Edits to a minibinder against the GDSL esterase/lipase APG

The target was the GDSL esterase/lipase APG from Polyporales, possibly a single domain of it. The site comprised an exposed strand and its surrounding helices and loops. All structures and outcomes here were computed, and none was measured.

Target sequence: MNRLFSQIEILYEDGARSFLFLTVPPTNRAPLLIDQGPTAVSKITSALADYNSQLSANVRAFQAKHNDLDQITVFDTRPIFNTLLDDAKTFGFVNSTGFCDAYQNGTPEITTQIAPCAPVSSYFWLNTLHPLFTVHNILAHAISTTLST

Starting binder, 89 residues: QLFPSRDDGSRFSVIIAPWAIDEDDPDEPEDLIFFAAVRNKKTGEIRYFAVAPNDDDFQQFPPDAEVVSSDDPYDALDEAIEKIREFLQ

Co-folded model of the target and the binder:
């Protein structure tokens, strides 16, 4: 956390006055961690909770140090990720626990489908840890709505 | 409003998204996404700077953004900060 906020101070010194921080998403639900079993999932779940708590505390301390910020926000990614993963099929995700090897380095189109895989847009995860563009688009809309209020 | 109408210097907006952590070193992100929209007050030019975890995996930045990446996300962020400083000079 100290390395990150040393760089945040540098950005402030250079003129940054509007800051948006995202909490680390629940990567404990990513294919890499699920495949390692429940002990690994439990360990990373605790680490994620601790990291996101420290992030929020460091943002508050940074805000307290600087009274000339135009905006400072911590957007919690966890509820939207968990909602999408908990109700994946309702949101159009056919596969929310795995990924397709053919897609893991990106695809040329959002409509790409390479047999035997489902269409690329129906996957939550691009690879073992990173969500696909559809998830990023949903997140971007949620952030934009929050910043507009 | 990323750039309010204030004339006291170049002001800009940043997004910081730690994306993954290592459970063995949870104080440091394994991956980080960064985005900055920077206005040079002298010229009025706006330029975008970004850190991506993997250029092949993350193509949601504007096409004219200066995107950097590294195995160490802090090295990538240092490079992005340096480019911002050069732009503001």
């Amino acid at each position: 956390m100290n390395r990150l906020f040393s760089q945040i101070e540098i950005l402030y010194e250079d003129g940054a006055r509007s800051f948006l921080f995202l909490t680390v998403p629940p990567t404990n639900r990513a294919p890499l961690l699920i495949d390692q079993g429940p002990t690994a999932v439990s360990k990373i779940t605790s680490a994620l909770a601790d990291y996101n708590s420290q992030l929020s505390a460091n943002v508050r301390a940074f805000q307290a140090k600087h009274n000339d910020l135009d905006q400072i926000t911590v957007f919690d990614t966890r509820p939207i990720f968990n909602t999408l993963l908990d109700d994946a099929k309702t949101f159009g995700f056919v596969n929310s626990t795995g990924f397709c090897d053919a897609y893991q380095n990106g695809t040329p189109e959002i409509t790409t489908q390479i047999a035997p895989c489902a269409p690329v847009s129906s996957y939550f995860w691009l690879n073992t840890l990173h969500p696909l563009f559809t998830v990023h688009n949903i997140l971007a809309h949620a952030i934009s709505t929050t910043l507009s209020t | 409003q990323l750039f309010p109408s204030r004339d006291d210097g170049s002001r800009f907006s940043v997004i910081i998204a730690p994306w993954a952590i290592d459970e063995d070193d949870p104080d440091e992100p394994e991956d980080l996404i960064f985005f900055a929209a920077v206005r040079n007050k002298k010229t009025g030019e706006i330029r975008y700077f970004a850190v991506a975890p993997n250029d092949d995996d993350f193509q949601q930045f504007p096409p004219d953004a200066e995107v950097v990446s590294s195995d160490d996300p802090y090295d990538a962020l240092d490079e992005a900060i340096e480019k911002i400083r050069e732009f503001l000079q």

In the starting model, the binder's first strand paired with target S18 to L22, while its second helix lay along the target helix running from R3 to D14. Each variant was built on the reference, meaning the best design so far, and compared with it. Edits are always in the binder, and target residues are identified as such.

1. F12K with A17S was predicted to impair binding severely. F12 had rested against target L11, D14, G15 and A16, and A17 against target L22. Both replacements put polar groups at greasy contacts, but the variant could not be placed reliably, so the cause remained uncertain.

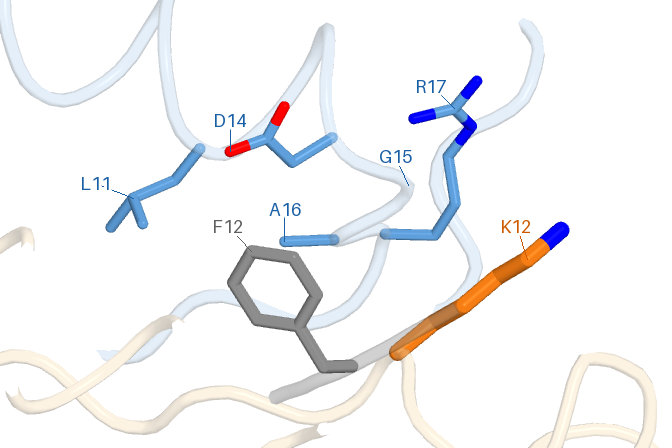
F12K near target L11 and D14 to R17, with the old side chain gray, the new one orange and target residues blue. Dashes in these pictures mark polar contacts in a single prediction; the text follows the consensus of the predictions, so the two can differ.

2. D56I with R85H left computed binding about level. I56, in the first helix, reached target L126 and H130, while H85 traded arginine's salt bridge to target D14 for a hydrogen bond. Gains and losses may have cancelled, and the reference stayed.

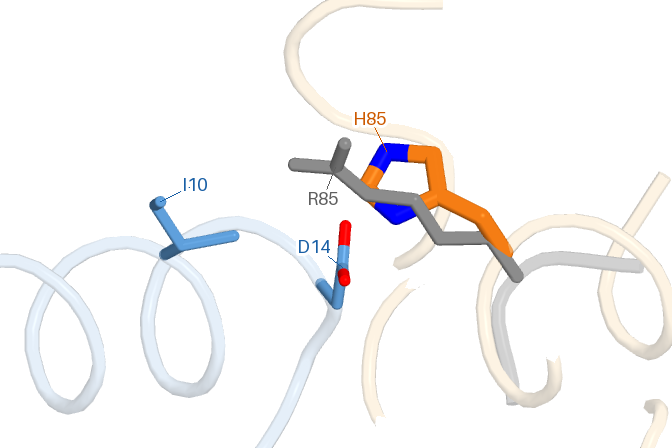
R85H beside target I10 and D14.

3. With L77E and I81V, computed binding went down sharply. In the second helix, E77 left target Q7 for a salt bridge with target R3, and the shorter V81 lost target I10 and L11. The binder shifted, suggesting that the new charge pair was a poor substitute for nonpolar contact.

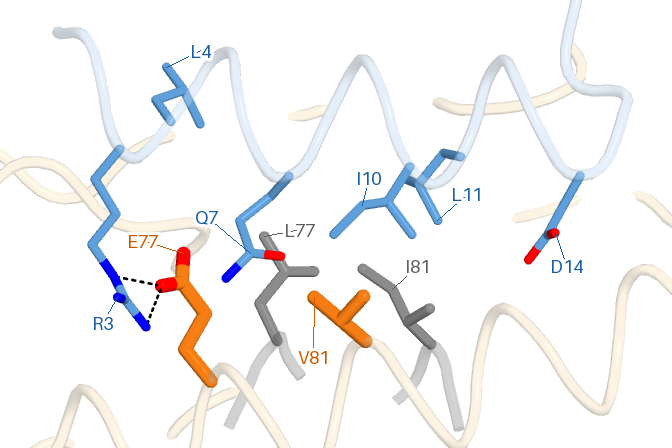
L77E and I81V with target R3, L4, Q7, I10, L11 and D14.

4. F12I with D72H was expected to hurt. At the start of the first strand, I12 lost target L11 and kept its backbone hydrogen bonding only to target R17. The loop residue H72 gave up the salt bridge to target R3. Either edit could have been responsible.

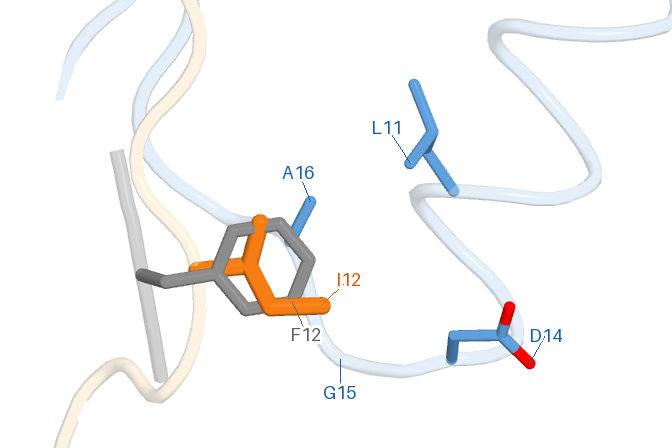
F12I with target L11, D14, G15 and A16.

5. I16E with D24G was predicted to impair binding greatly. I16 had lain against target I8 and F21, its backbone bonded to target L20 and L22. In the shifted complex, E16 met only target L4, and G24 lacked the salt bridge to target K43. A carboxylate probably suited this hydrophobic patch badly.

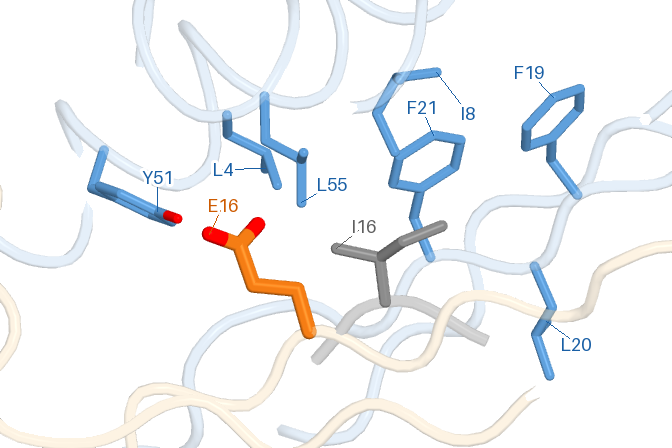
I16E among target L4, I8, F19, L20, F21, Y51 and L55.

6. Computed binding fell steeply with F12N and F34Y. Both phenylalanines had touched target L11, F34 from the second strand. Added polarity around that leucine may have been costly, though no dependable model of the complex emerged to show it.

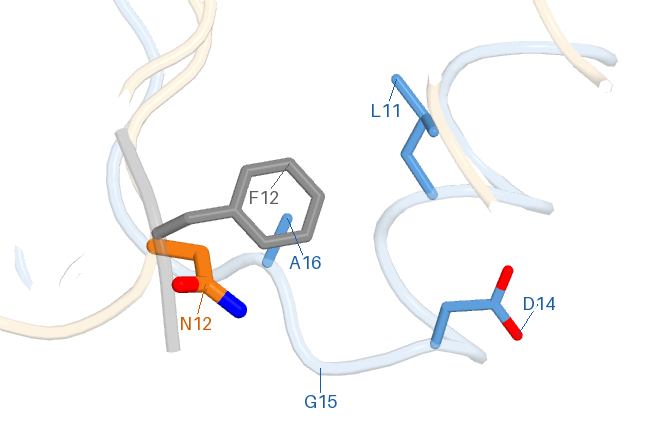
F12N near target L11, D14, G15 and A16.

7. A17R with I81A was expected to hurt. R17 kept contact with target L22 and hydrogen-bonded to target H136, but A81 scarcely reached the target helix. Binder F12, W19 and F58 also lost contacts, so looser packing plausibly outweighed the new bond.

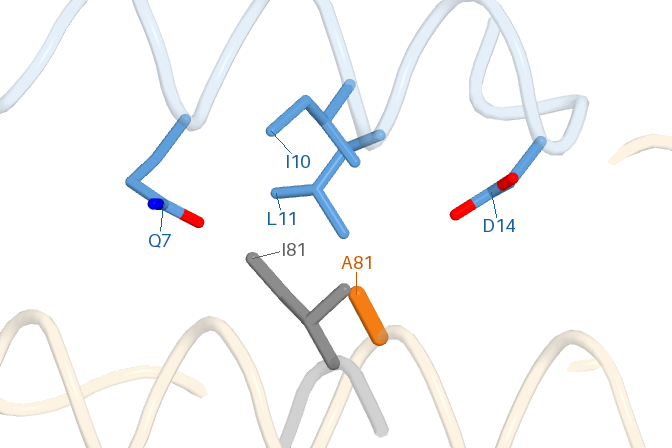
I81A facing target Q7, I10, L11 and D14.

8. For E23W with Y74E, computed binding went far down. The loop residue E23 had leaned on target K43 and I44, and Y74, in the second helix, had covered target R3, L4 and Q7. Crowding by tryptophan or loss of the tyrosine ring might explain it, but the variant's placement was too uncertain to tell.

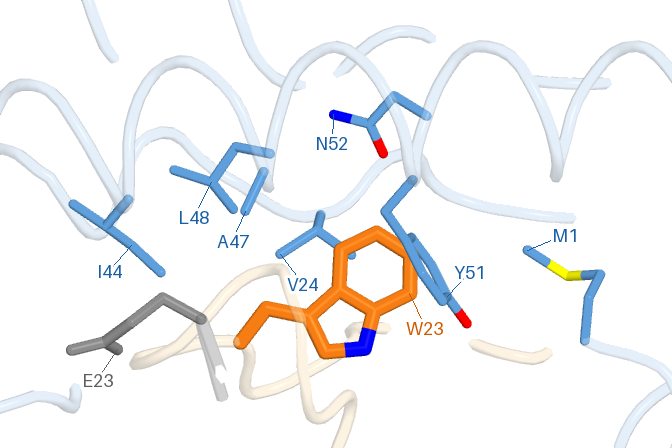
E23W, laid onto the reference's pose, with target M1, V24, I44, A47, L48, Y51 and N52.

9. S10P with I16P was predicted to impair binding. The loop residue S10 had only brushed the target. P16 touched target L4 and F21 but lost target I8 and the backbone bonds to target L20 and L22. Proline has no amide hydrogen to donate, which likely disrupted the strand pairing.

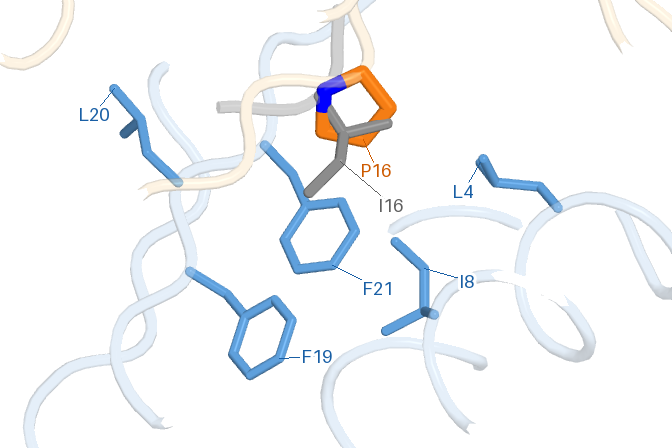
I16P with target L4, I8, F19, L20 and F21.

10. Computed binding went down with I21Y and D56Y. I21, just past the first strand, had nestled among target I44, A47, L48 and Y51. Tyrosine, perhaps too bulky there, turned to target L32 and L129. Y56 engaged target H136, while binder W19 and F58 lost their hold on it.

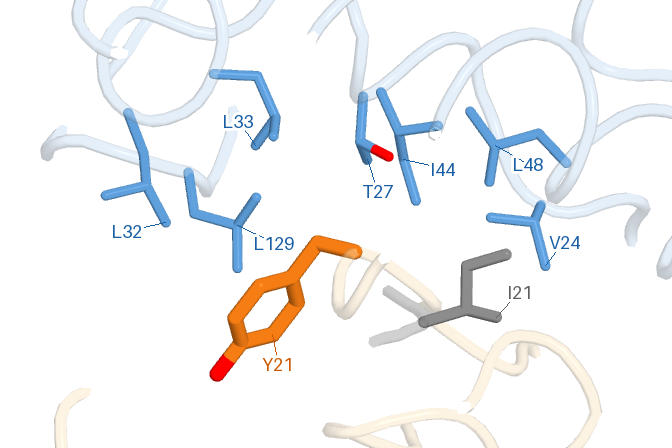
I21Y with target V24, T27, L32, L33, I44, L48 and L129.

11. R6N with D78Q was expected to make little difference. Loop position 6 made no lasting target contact with either side chain. Q78, in the second helix, lost aspartate's hydrogen bond to target Q7, which therefore seemed dispensable. Neither edit was kept.

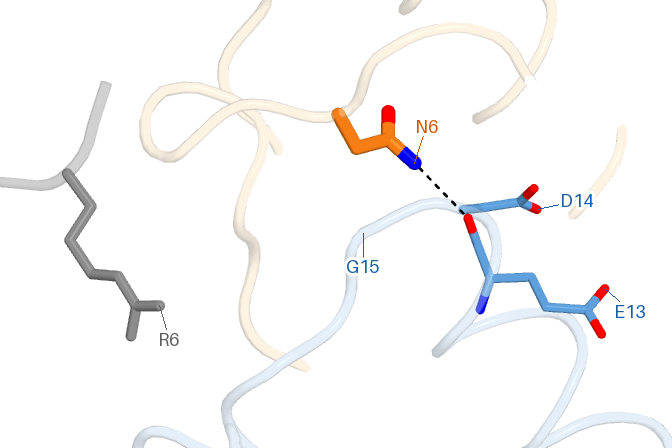
R6N, with the old binder laid onto the new pose, near target E13, D14 and G15.

12. L32E with Q60T was predicted to impair binding heavily. L32, in the second strand, had only grazed target L4, and Q60, in the first helix, target F133, H136 and N137. Such light contacts did not explain the result, and the variant had no trustworthy docked position.

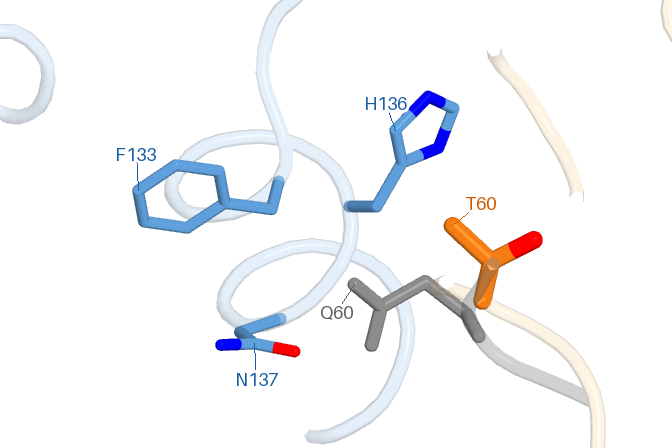
Q60T, laid onto the reference's pose, beside target F133, H136 and N137.

13. L2R with L88M left computed binding essentially unchanged, and the reference stood. Position 2 made no persistent target contact before or after, and position 88, ending the second helix, stayed barely within reach of target D14. Both appeared peripheral in these models.

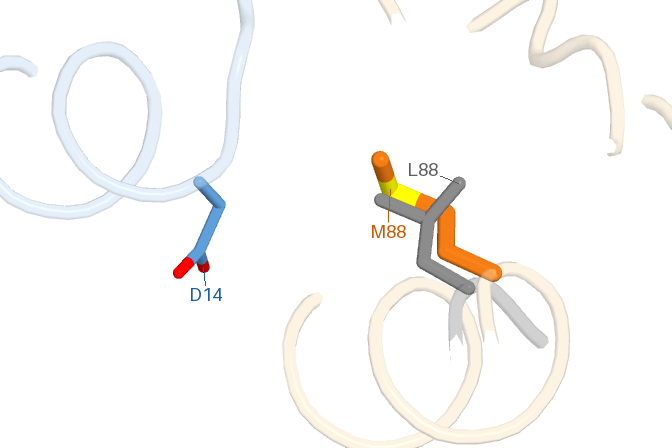
L88M near target D14.

14. F12P with I81L was expected neither to help nor to hurt, and was not retained. L81 preserved the contacts with target Q7, I10 and L11, consistent with a need for a large aliphatic group. P12 touched only target G15 and A16 and lost the backbone hydrogen bonds, so neither those bonds nor the ring seemed indispensable.

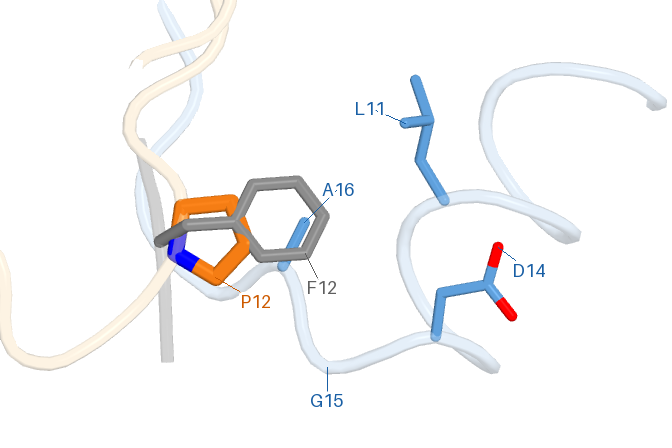
F12P with target L11, D14, G15 and A16.

15. E23P with D57F was predicted to improve binding. P23 kept the contacts with target K43 and I44 and may have stiffened its loop. In the first helix, D57 had only skimmed the target, whereas F57 settled against target H136 as binder F58 left it. The edits' contributions could not be separated, and this variant became the reference.

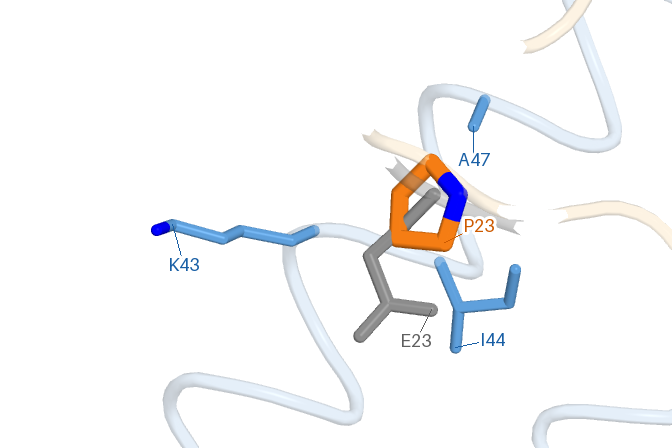
E23P with target K43, I44 and A47.

16. Computed binding went up with R6M and A20F. A20, ending the first strand, had hardly reached target V24 and L129, whereas F20 lay against target T27 and L129. M6 stayed clear of the target, making the ring's added nonpolar contact the likelier, though unproven, cause. Both edits passed into the new reference.

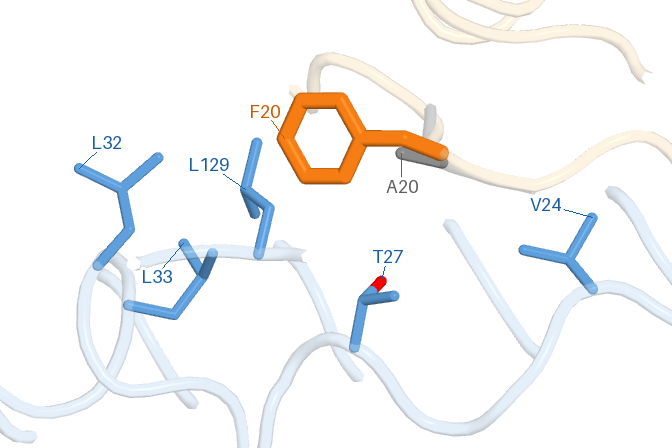
A20F among target V24, T27, L32, L33 and L129.

17. F12V with L32I was expected to hurt. V12 kept the backbone bond to target R17 but lost target L11 and D14, and I32 drew back from target L4, which L32 had contacted in the reference. Since proline had shed those same position 12 contacts without a net cost, their loss was an incomplete explanation.

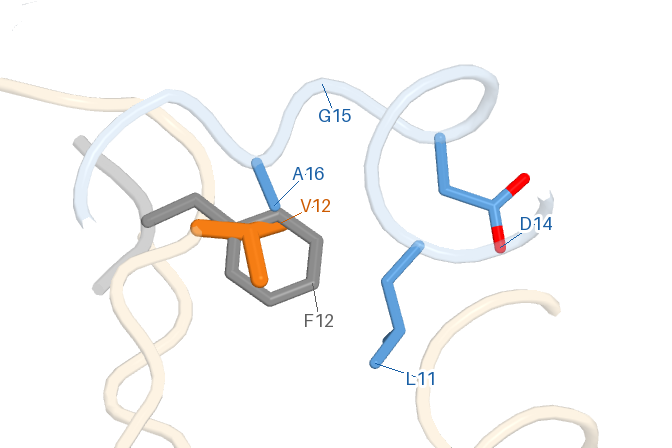
F12V with target L11, D14, G15 and A16.

The best design overall was variant 16, carrying R6M, A20F, E23P and D57F. It was predicted to bind better than the starting design, and its interface was modelled with confidence.

Final binder: QLFPSMDDGSRFSVIIAPWFIDPDDPDEPEDLIFFAAVRNKKTGEIRYFAVAPNDDFFQQFPPDAEVVSSDDPYDALDEAIEKIREFLQ

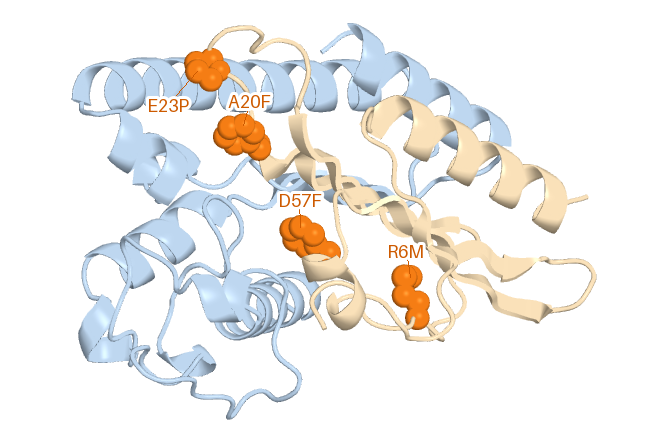
The final complex, with the target pale blue, the binder pale orange and side chains that differ from the start as orange spheres.

For this target, the predictions favored a strand paired through binder V14 and I16 with target S18 to L22, flanked by hydrophobic side chains. These included isoleucine at binder position 16 against target I8 and F21, isoleucine at 21 against target L48 and Y51, and isoleucine or leucine at 81 against target Q7, I10 and L11. Binder W19, never edited, spanned target P25, F81, P131, H136 and L139. The predicted gains came with phenylalanine at binder position 20 by target T27 and L129, phenylalanine at 57 by target H130 and H136, and proline at 23 by target K43 and I44. Phenylalanine remained a sound choice at 12, where only the proline variant matched it.

The predictions disfavored polar or branched aliphatic replacements at binder position 12, glutamate or proline at 16, tyrosine at 21, smaller side chains at 81, and acids in place of L32, Y74 or L77. Because every edit came in a pair, these single-position preferences remained inferences.